The nanobody covered a surface of the Amphi-Trp domain-containing protein where a helix ran beside a β-strand, with a loop at one end and a mixture of apolar and charged side chains along its length. Both the structures and the verdicts on whether an edit strengthened, weakened or maintained binding came from computation, not measurement.

Target sequence: MVQRTTSAETLDRDAVAARLEGIAASLRSDDEFTVRVENKDITLRPTDSITFEVDVVEKQAVFRGDRETIKLELDWRPE

Starting nanobody: QVQLVESGGGLVQAGGSLRLSCAASGRTSSILAMGWFRQAPGKEREFVAAISWVSGSTYYADSVKGRFTISRDNAKNTVYLQMNSLKPEDTAVYYCAAITIALADYTSEDGYNYWGQGTQVTVSS

Predicted complex (target, then binder):
Amino acid sequence: MVQRTTSAETLDRDAVAARLEGIAASLRSDDEFTVRVENKDITLRPTDSITFEVDVVEKQAVFRGDRETIKLELDWRPE
Amino acid sequence: QVQLVESGGGLVQAGGSLRLSCAASGRTSSILAMGWFRQAPGKEREFVAAISWVSGSTYYADSVKGRFTISRDNAKNTVYLQMNSLKPEDTAVYYCAAITIALADYTSEDGYNYWGQGTQVTVSS
């Protein structure tokens, strides 16, 4: 069974940086940490090794305009 | 668990100053940000100021910019609110709050999951 919680926001650059800083600090300081996605607080327990995937996607579209995306994925298998 | 204890509230004349303190204890290594909110009688609680525990970046409500300064002492796990040029409109109960949840909005009440009991600030004209 797959449980999925998603959210999307438009934020200024400082607000995005604050979000990322929080994730980084949580990875450093605790065996587990809680993230808020939508209206849910989800507790995660990363393992010592984390798969970190980074994708940069550049799209050119005539009627929608150009788009640049950076995708960050962290995953692990909980024990 | 995080416990927050405010101090420094009181009665002050308009144009005066007060400094609020909030000491955090318990599992303080989880703190990502601390902030101040206030609630005047008959009004909703509103954001005043916040500081990131990670970067030290500060955030202020428009109504207090230039008059209030938030600062921190990481060694004491304490945040301060220096309130200058106080106005009667600043009269409220001031609450210290903390965020330990990643991806929370530092300027929204909903992002804060630990709260102090509040300290009264009264500014007389």

Residues were numbered sequentially along each chain, without an antibody numbering scheme, and all edits were in the binder. In the starting model, CDR1 met target G22 and D30, CDR2 met E21, and CDR3 spanned the helix (A18, R19, I23) and the strand (T34, V35, R36). Each variant was made from the running best and compared with it, and its edits were discarded unless stated otherwise.

The first variant, L32R, replaced a CDR1 leucine that rested against target G22. It was predicted to bind far more weakly, and could not be placed reliably on the target. Glycine leaves a shallow patch on a helix, which probably suited a compact apolar group better than a long, charged one.

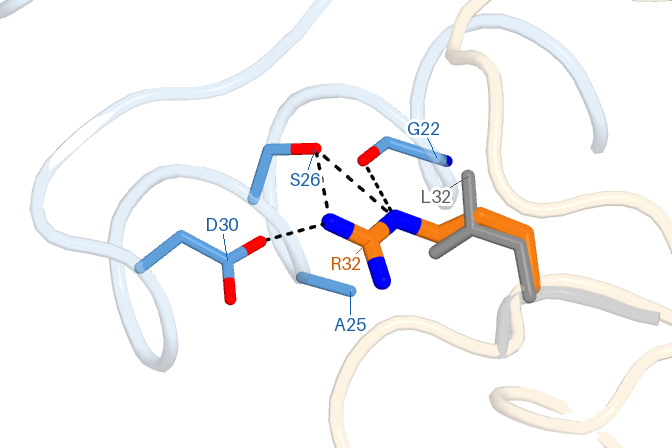
L32R near target G22, A25, S26 and D30, with the old side chain gray, the new one orange and target residues blue. In every panel, a dashed line is a polar contact in that particular model; the text follows the consensus of the predictions, so the two can differ.

R27L and D105V altered a CDR1 arginine that formed a salt bridge with target D30 and a CDR3 aspartate that grazed target R19. Predicted affinity was lower. L27 made no lasting contact, V105 remained marginal, and binder A102 lost touch with target I23. Removing the charge pair may have contributed, but neither edit was tested alone.

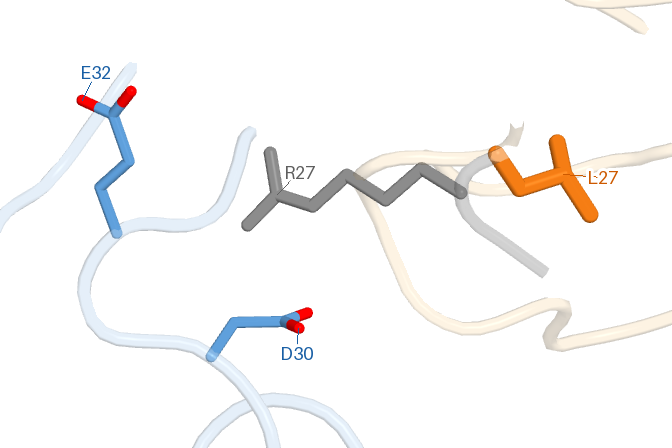
R27L with target D30 and E32.

T100A and L103I both fell in CDR3, where T100 brushed target T34, while L103 lay against R19 and I23 and hydrogen-bonded to R19 through its backbone. The predicted effect was strongly negative, with no dependable binding geometry. Isoleucine branches closer to the backbone than leucine and may have fitted poorly, although T100A could also have been responsible.

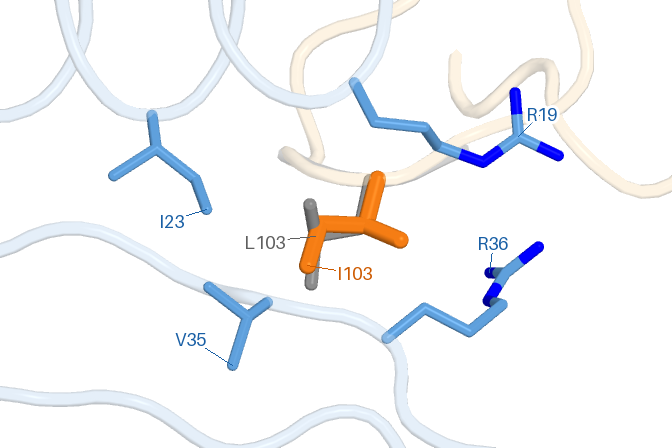
L103I among target R19, I23, V35 and R36.

R27N, L32T, A102M and L103E were combined next. Besides the contacts of R27, L32 and L103 with target D30, G22, R19 and I23, they involved A102, which touched I23 and V35 and formed backbone-to-backbone hydrogen bonds with T34 and R36. Predicted affinity fell sharply and the pose was unresolved. Crowding at 102 and charge beside I23 were both plausible causes.

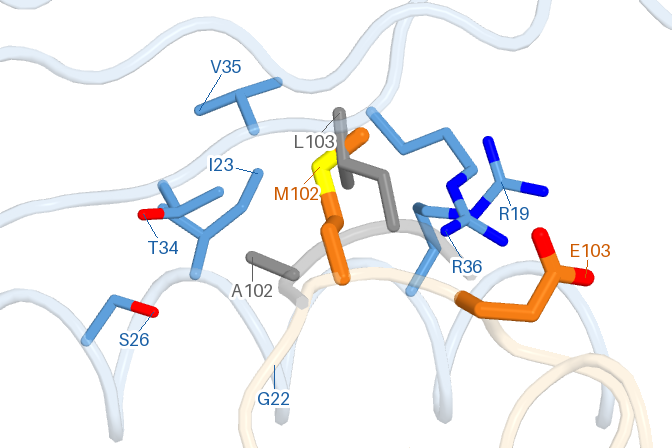
A102M and L103E with target R19, G22, I23, S26 and T34 to R36.

R27Y, A102L, D105Q and Y106M replaced residues that contacted, respectively, target D30, the helix and strand around I23 and V35, R19 (faintly) and A18. This variant was predicted to bind much more weakly, and no trustworthy complex emerged. Leucine may have been too bulky where CDR3 paired with the strand, though the other edits confounded that reading.

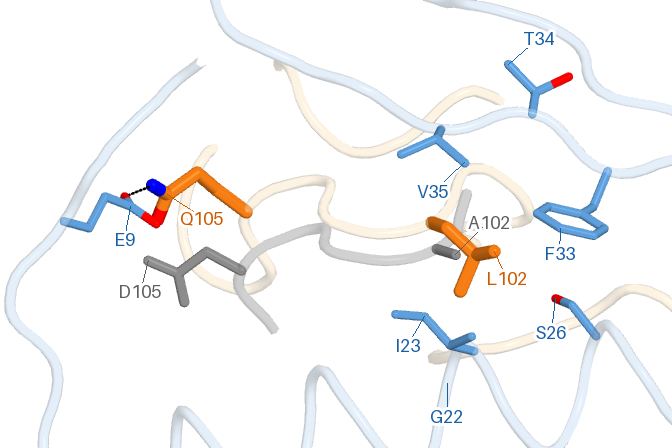
A102L and D105Q with target E9, G22, I23, S26 and F33 to V35.

S29F changed a CDR1 serine at the fringe of target S29 and D30, and L103M changed the leucine against R19 and I23. Together they were predicted to be neutral. F29 found no stable partner and binder S30 lost its hydrogen bond to target D30. M103 lacked the backbone bond to R19 but lay against R19, I23 and V35, suggesting that a flexible hydrophobic chain could stand in for leucine.

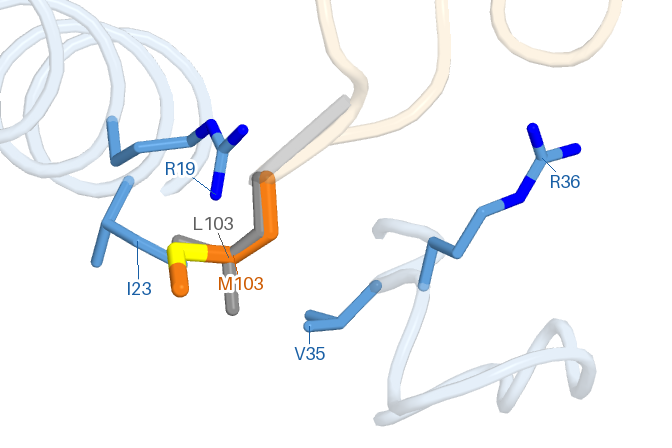
L103M among target R19, I23, V35 and R36.

L32S and A102S put hydroxyl groups where the binder had met target G22 and the I23/V35 pair. The combination was predicted to be highly deleterious, and its placement was uncertain. Serine at 32 gave up most of the leucine's apolar surface, a possible cost that could not be separated from the change at 102.

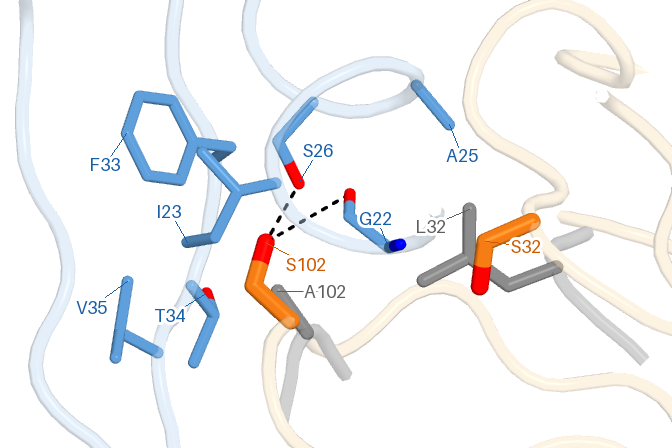
A102S and L32S with target G22, I23, A25, S26 and F33 to V35.

A104T enlarged a CDR3 alanine that only skimmed target R19. The variant was predicted to bind more tightly and became the running best. T104 leaned on target R36 and formed a backbone hydrogen bond to R19, while L103 lost its own bond to R19 and reached V35. The contacts of binder S30 with D30 and A102 with I23 also lapsed. Threonine seemed just large enough to meet the arginine side chain while settling the loop.

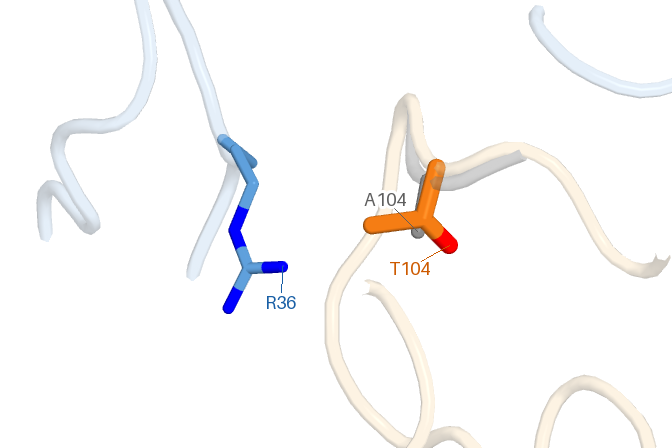
A104T beside target R36.

On this background, V54H replaced a CDR2 valine against target E21 and A25, and L103Q replaced the leucine now touching R19, I23 and V35. Predicted affinity was far lower, with no well-defined pose. Both edits brought polar groups to sites of apolar contact, and either could have been costly.

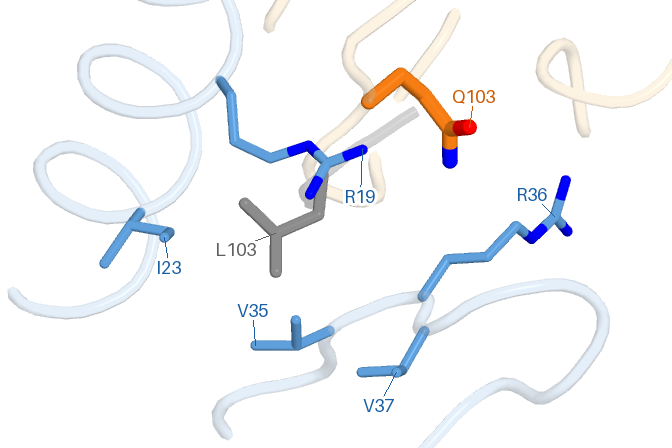
L103Q with target R19, I23 and V35 to V37.

L32P and S52G altered the leucine over target G22 and a CDR2 serine that lightly touched E21. The predicted effect was negative. P32 met G22 and A25, and G52 had no persistent contact. Binder S30 gained target R28, A102 regained I23, and Y106 hydrogen-bonded to the backbone of A18. These gains did not explain the decline, which may have reflected altered loop flexibility.

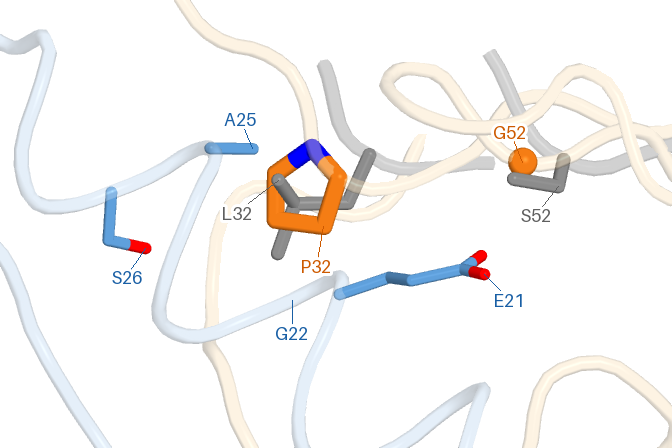
L32P and S52G with target E21, G22, A25 and S26.

L103D, made alone, exchanged the leucine against target R19, I23 and V35 for a short acid. It was predicted to be severely deleterious, and no reliable pose was found. Despite the nearby arginines, this site appeared to need hydrophobic bulk, as burying a carboxylate beside isoleucine and valine means stripping away its water.

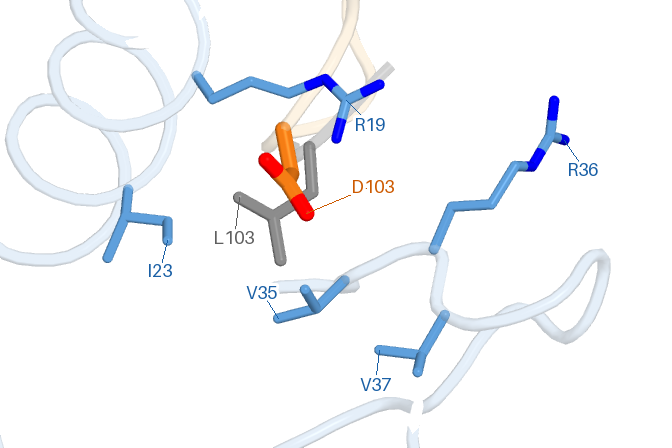
L103D with target R19, I23 and V35 to V37.

T104Q lengthened the residue that leaned on target R36 and bonded through its backbone to R19. Predicted affinity dropped steeply. Q104 kept the R19 bond and L103 regained one, but the side-chain contact with R36 disappeared, as did the backbone pairing of binder A102 with R36. The longer side chain probably disturbed the fit of CDR3 along the strand.

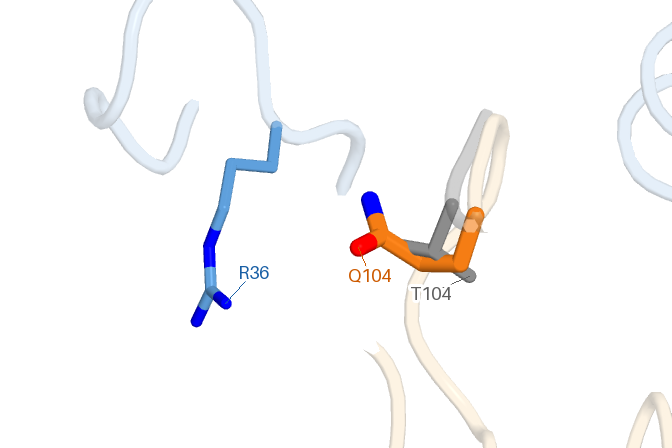
T104Q beside target R36.

S55E, I101D, L103Q and Y106K came together. Binder S55 had hydrogen-bonded to target E21, I101 had lain along T34, V35 and R36, L103 had met R19, I23 and V35, and Y106 had grazed A18 and G22. The variant was predicted to bind far more weakly and could not be positioned with confidence. Repulsion from E21 and the loss of two hydrophobic CDR3 side chains were possible reasons.

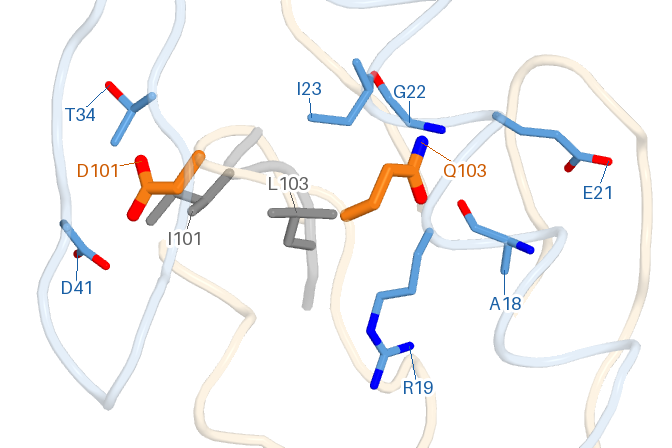
L103Q and I101D, with the variant laid onto the earlier design's pose, near target A18, R19, E21 to I23, T34 and D41.

L32I and D110P changed the leucine on target G22 and a CDR3 aspartate whose backbone hydrogen-bonded to R36. The pair was predicted to be beneficial and was carried forward. Both contacts survived, binder S52 gained a hydrogen bond to target E21, and A102 now touched G22 and I23. Isoleucine preserved apolar character, and proline may have stiffened CDR3 while still offering a backbone carbonyl, but their separate contributions were unknown.

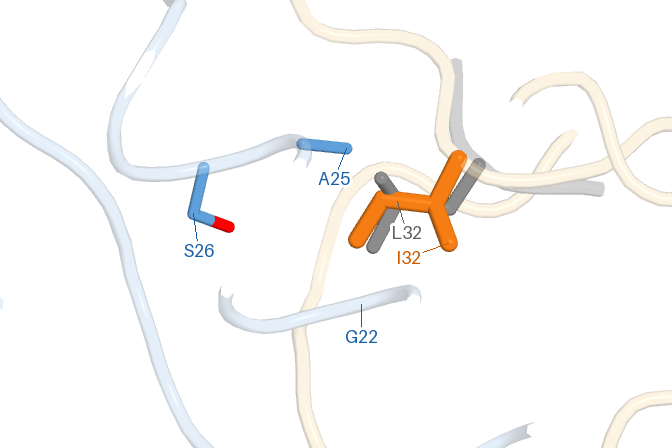
L32I with target G22, A25 and S26.

L103Q was then tested by itself, at a leucine that in the running best touched target R19 and I23. The predicted effect was strongly negative. Q103 reached R19, I23 and V35, yet binder A102 lost G22, T104 lost its bond to R19, and Y106 lost a hydrogen bond to E21. Occupying the site was apparently insufficient, since a polar amide there seemed to unsettle the surrounding loop.

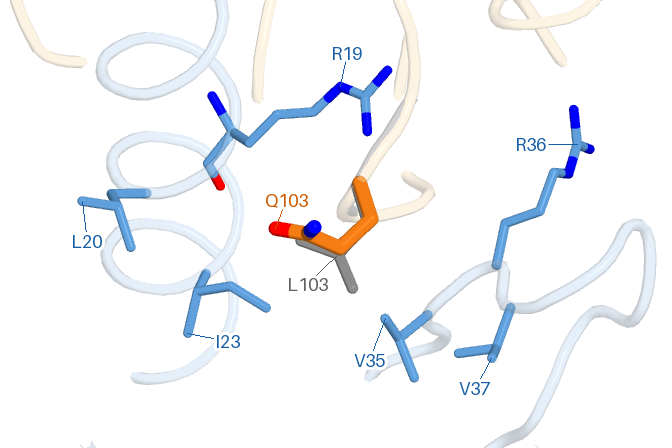
L103Q with target R19, L20, I23 and V35 to V37.

I101F, A102Y, L103K and Y106A remodelled CDR3. I101 and A102 had followed target T34 to R36, A102 and L103 had together met R19, G22 and I23, and Y106 had engaged A18 and E21. Predicted affinity was much lower, and the complex was ill defined. The new aromatic rings may have been too large, and lysine would have brought positive charge near target R19 and R36.

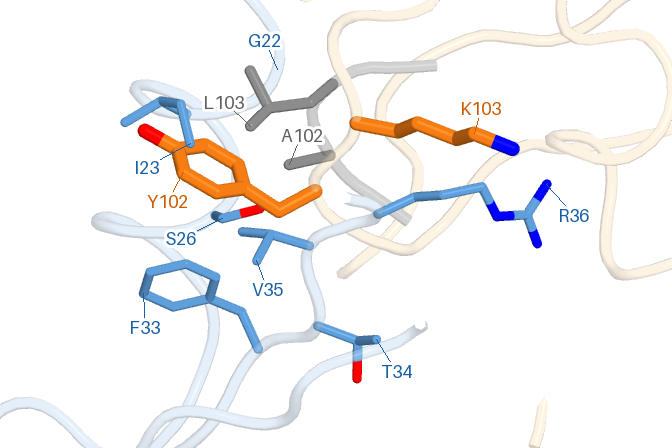
A102Y and L103K, with the variant laid onto the earlier design's pose, near target G22, I23, S26 and F33 to R36.

R27I, V54I, A102N and G111S spanned all three CDRs. R27 had paired with target D30, V54 had touched E21 and A25, A102 had met G22, I23 and the strand, and G111 had brushed R36. Predicted affinity was higher, and all four edits entered the running best. N102 kept the alanine's contacts and added hydrogen bonds to target S26 and the backbone of I23. I54 retained E21 and A25, S111 stayed marginal, and I27 had no regular partner. Binder S30 gained a backbone bond to D30, whereas S52 and S55 lost their bonds to E21, and Y106 its bond to A18. A small amide with polar partners at 102 was a plausible source of the gain, though it was not isolated. The salt bridge was dispensable in this setting.

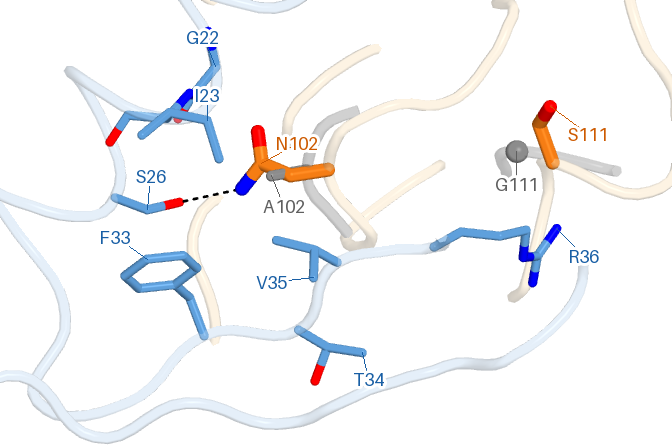
A102N and G111S with target G22, I23, S26 and F33 to R36.

I27R and I54V restored two starting residues, where I27 had been disengaged and I54 had touched target E21 and A25. They were combined with I101G and T104G, at residues that had met T34 to R36, and R19 and R36, respectively. The variant was predicted to bind much more weakly and lacked a credible pose. The glycines were the likelier cause, as they removed side chains from the strand contact and would have loosened CDR3.

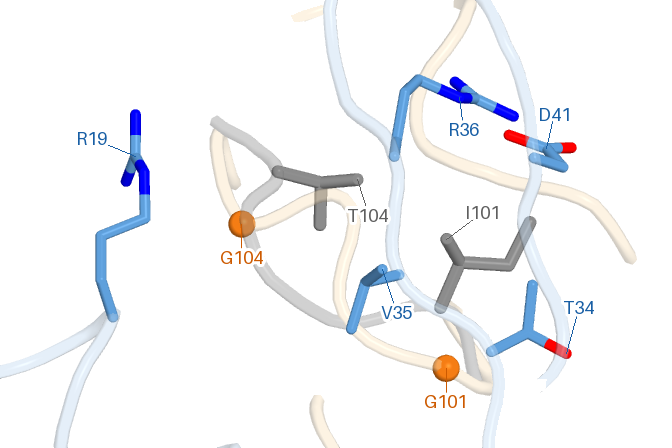
I101G and T104G, with the variant laid onto the earlier design's pose, near target R19, T34 to R36 and D41.

S30D, S55H, T100S and T104V followed. Binder S30 had hydrogen-bonded to target D30, S55 and T100 had grazed E21 and T34, and T104 had engaged R19 and R36. The set was predicted to be strongly deleterious. The new aspartate lost contact with the target, H55 bonded to and rested on E21, S100 remained peripheral, and V104 kept the threonine's contacts. Repulsion between binder D30 and target D30 was a reasonable but unproven explanation.

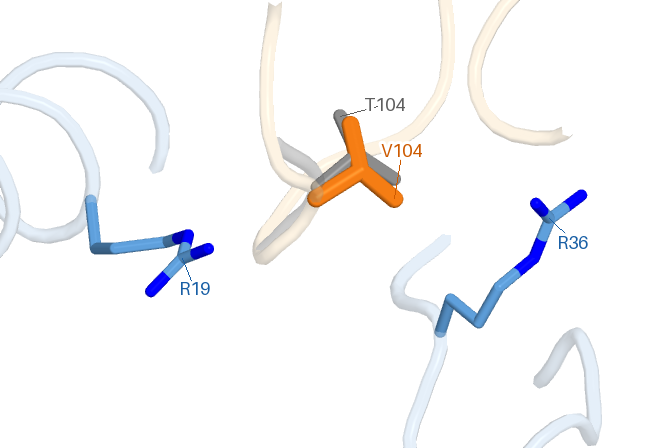
T104V with target R19 and R36.

The best design overall carried R27I, L32I, V54I, A102N, A104T, D110P and G111S. It was predicted to bind far more tightly than the starting nanobody, although its modelled interface was only moderately confident.

Final nanobody: QVQLVESGGGLVQAGGSLRLSCAASGITSSIIAMGWFRQAPGKEREFVAAISWISGSTYYADSVKGRFTISRDNAKNTVYLQMNSLKPEDTAVYYCAAITINLTDYTSEPSYNYWGQGTQVTVSS

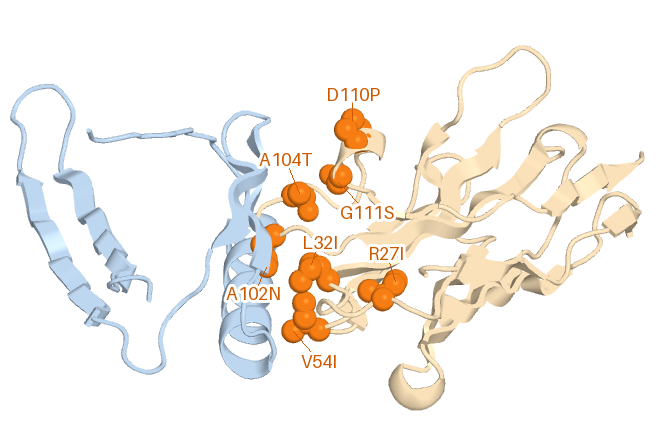
The whole final complex, with the target pale blue, the binder pale orange and side chains that differ from the start as orange spheres.

The predictions favored an interface carried by binder residues 101 to 104, bridging the target's helix and strand. They supported isoleucine at 101 along target T34 to R36, and leucine, or possibly methionine, at 103 against R19, I23 and V35. Position 102 suited a small residue that preserved backbone pairing with T34 and R36, with asparagine also reaching S26, and 104 suited a compact threonine beside R36. Around this core, the favored design had aliphatic residues at 32 and 54, serine at 30 facing target D30, tyrosine at 106 on A18, and proline at 110 bonding to R36 through its backbone. The clearest things to avoid, each tested alone, were arginine at 32, aspartate or glutamine at 103, and glutamine at 104. Combined edits argued more tentatively against bulk at 102, glycine at 101 or 104, and acidic side chains facing target E21 or D30.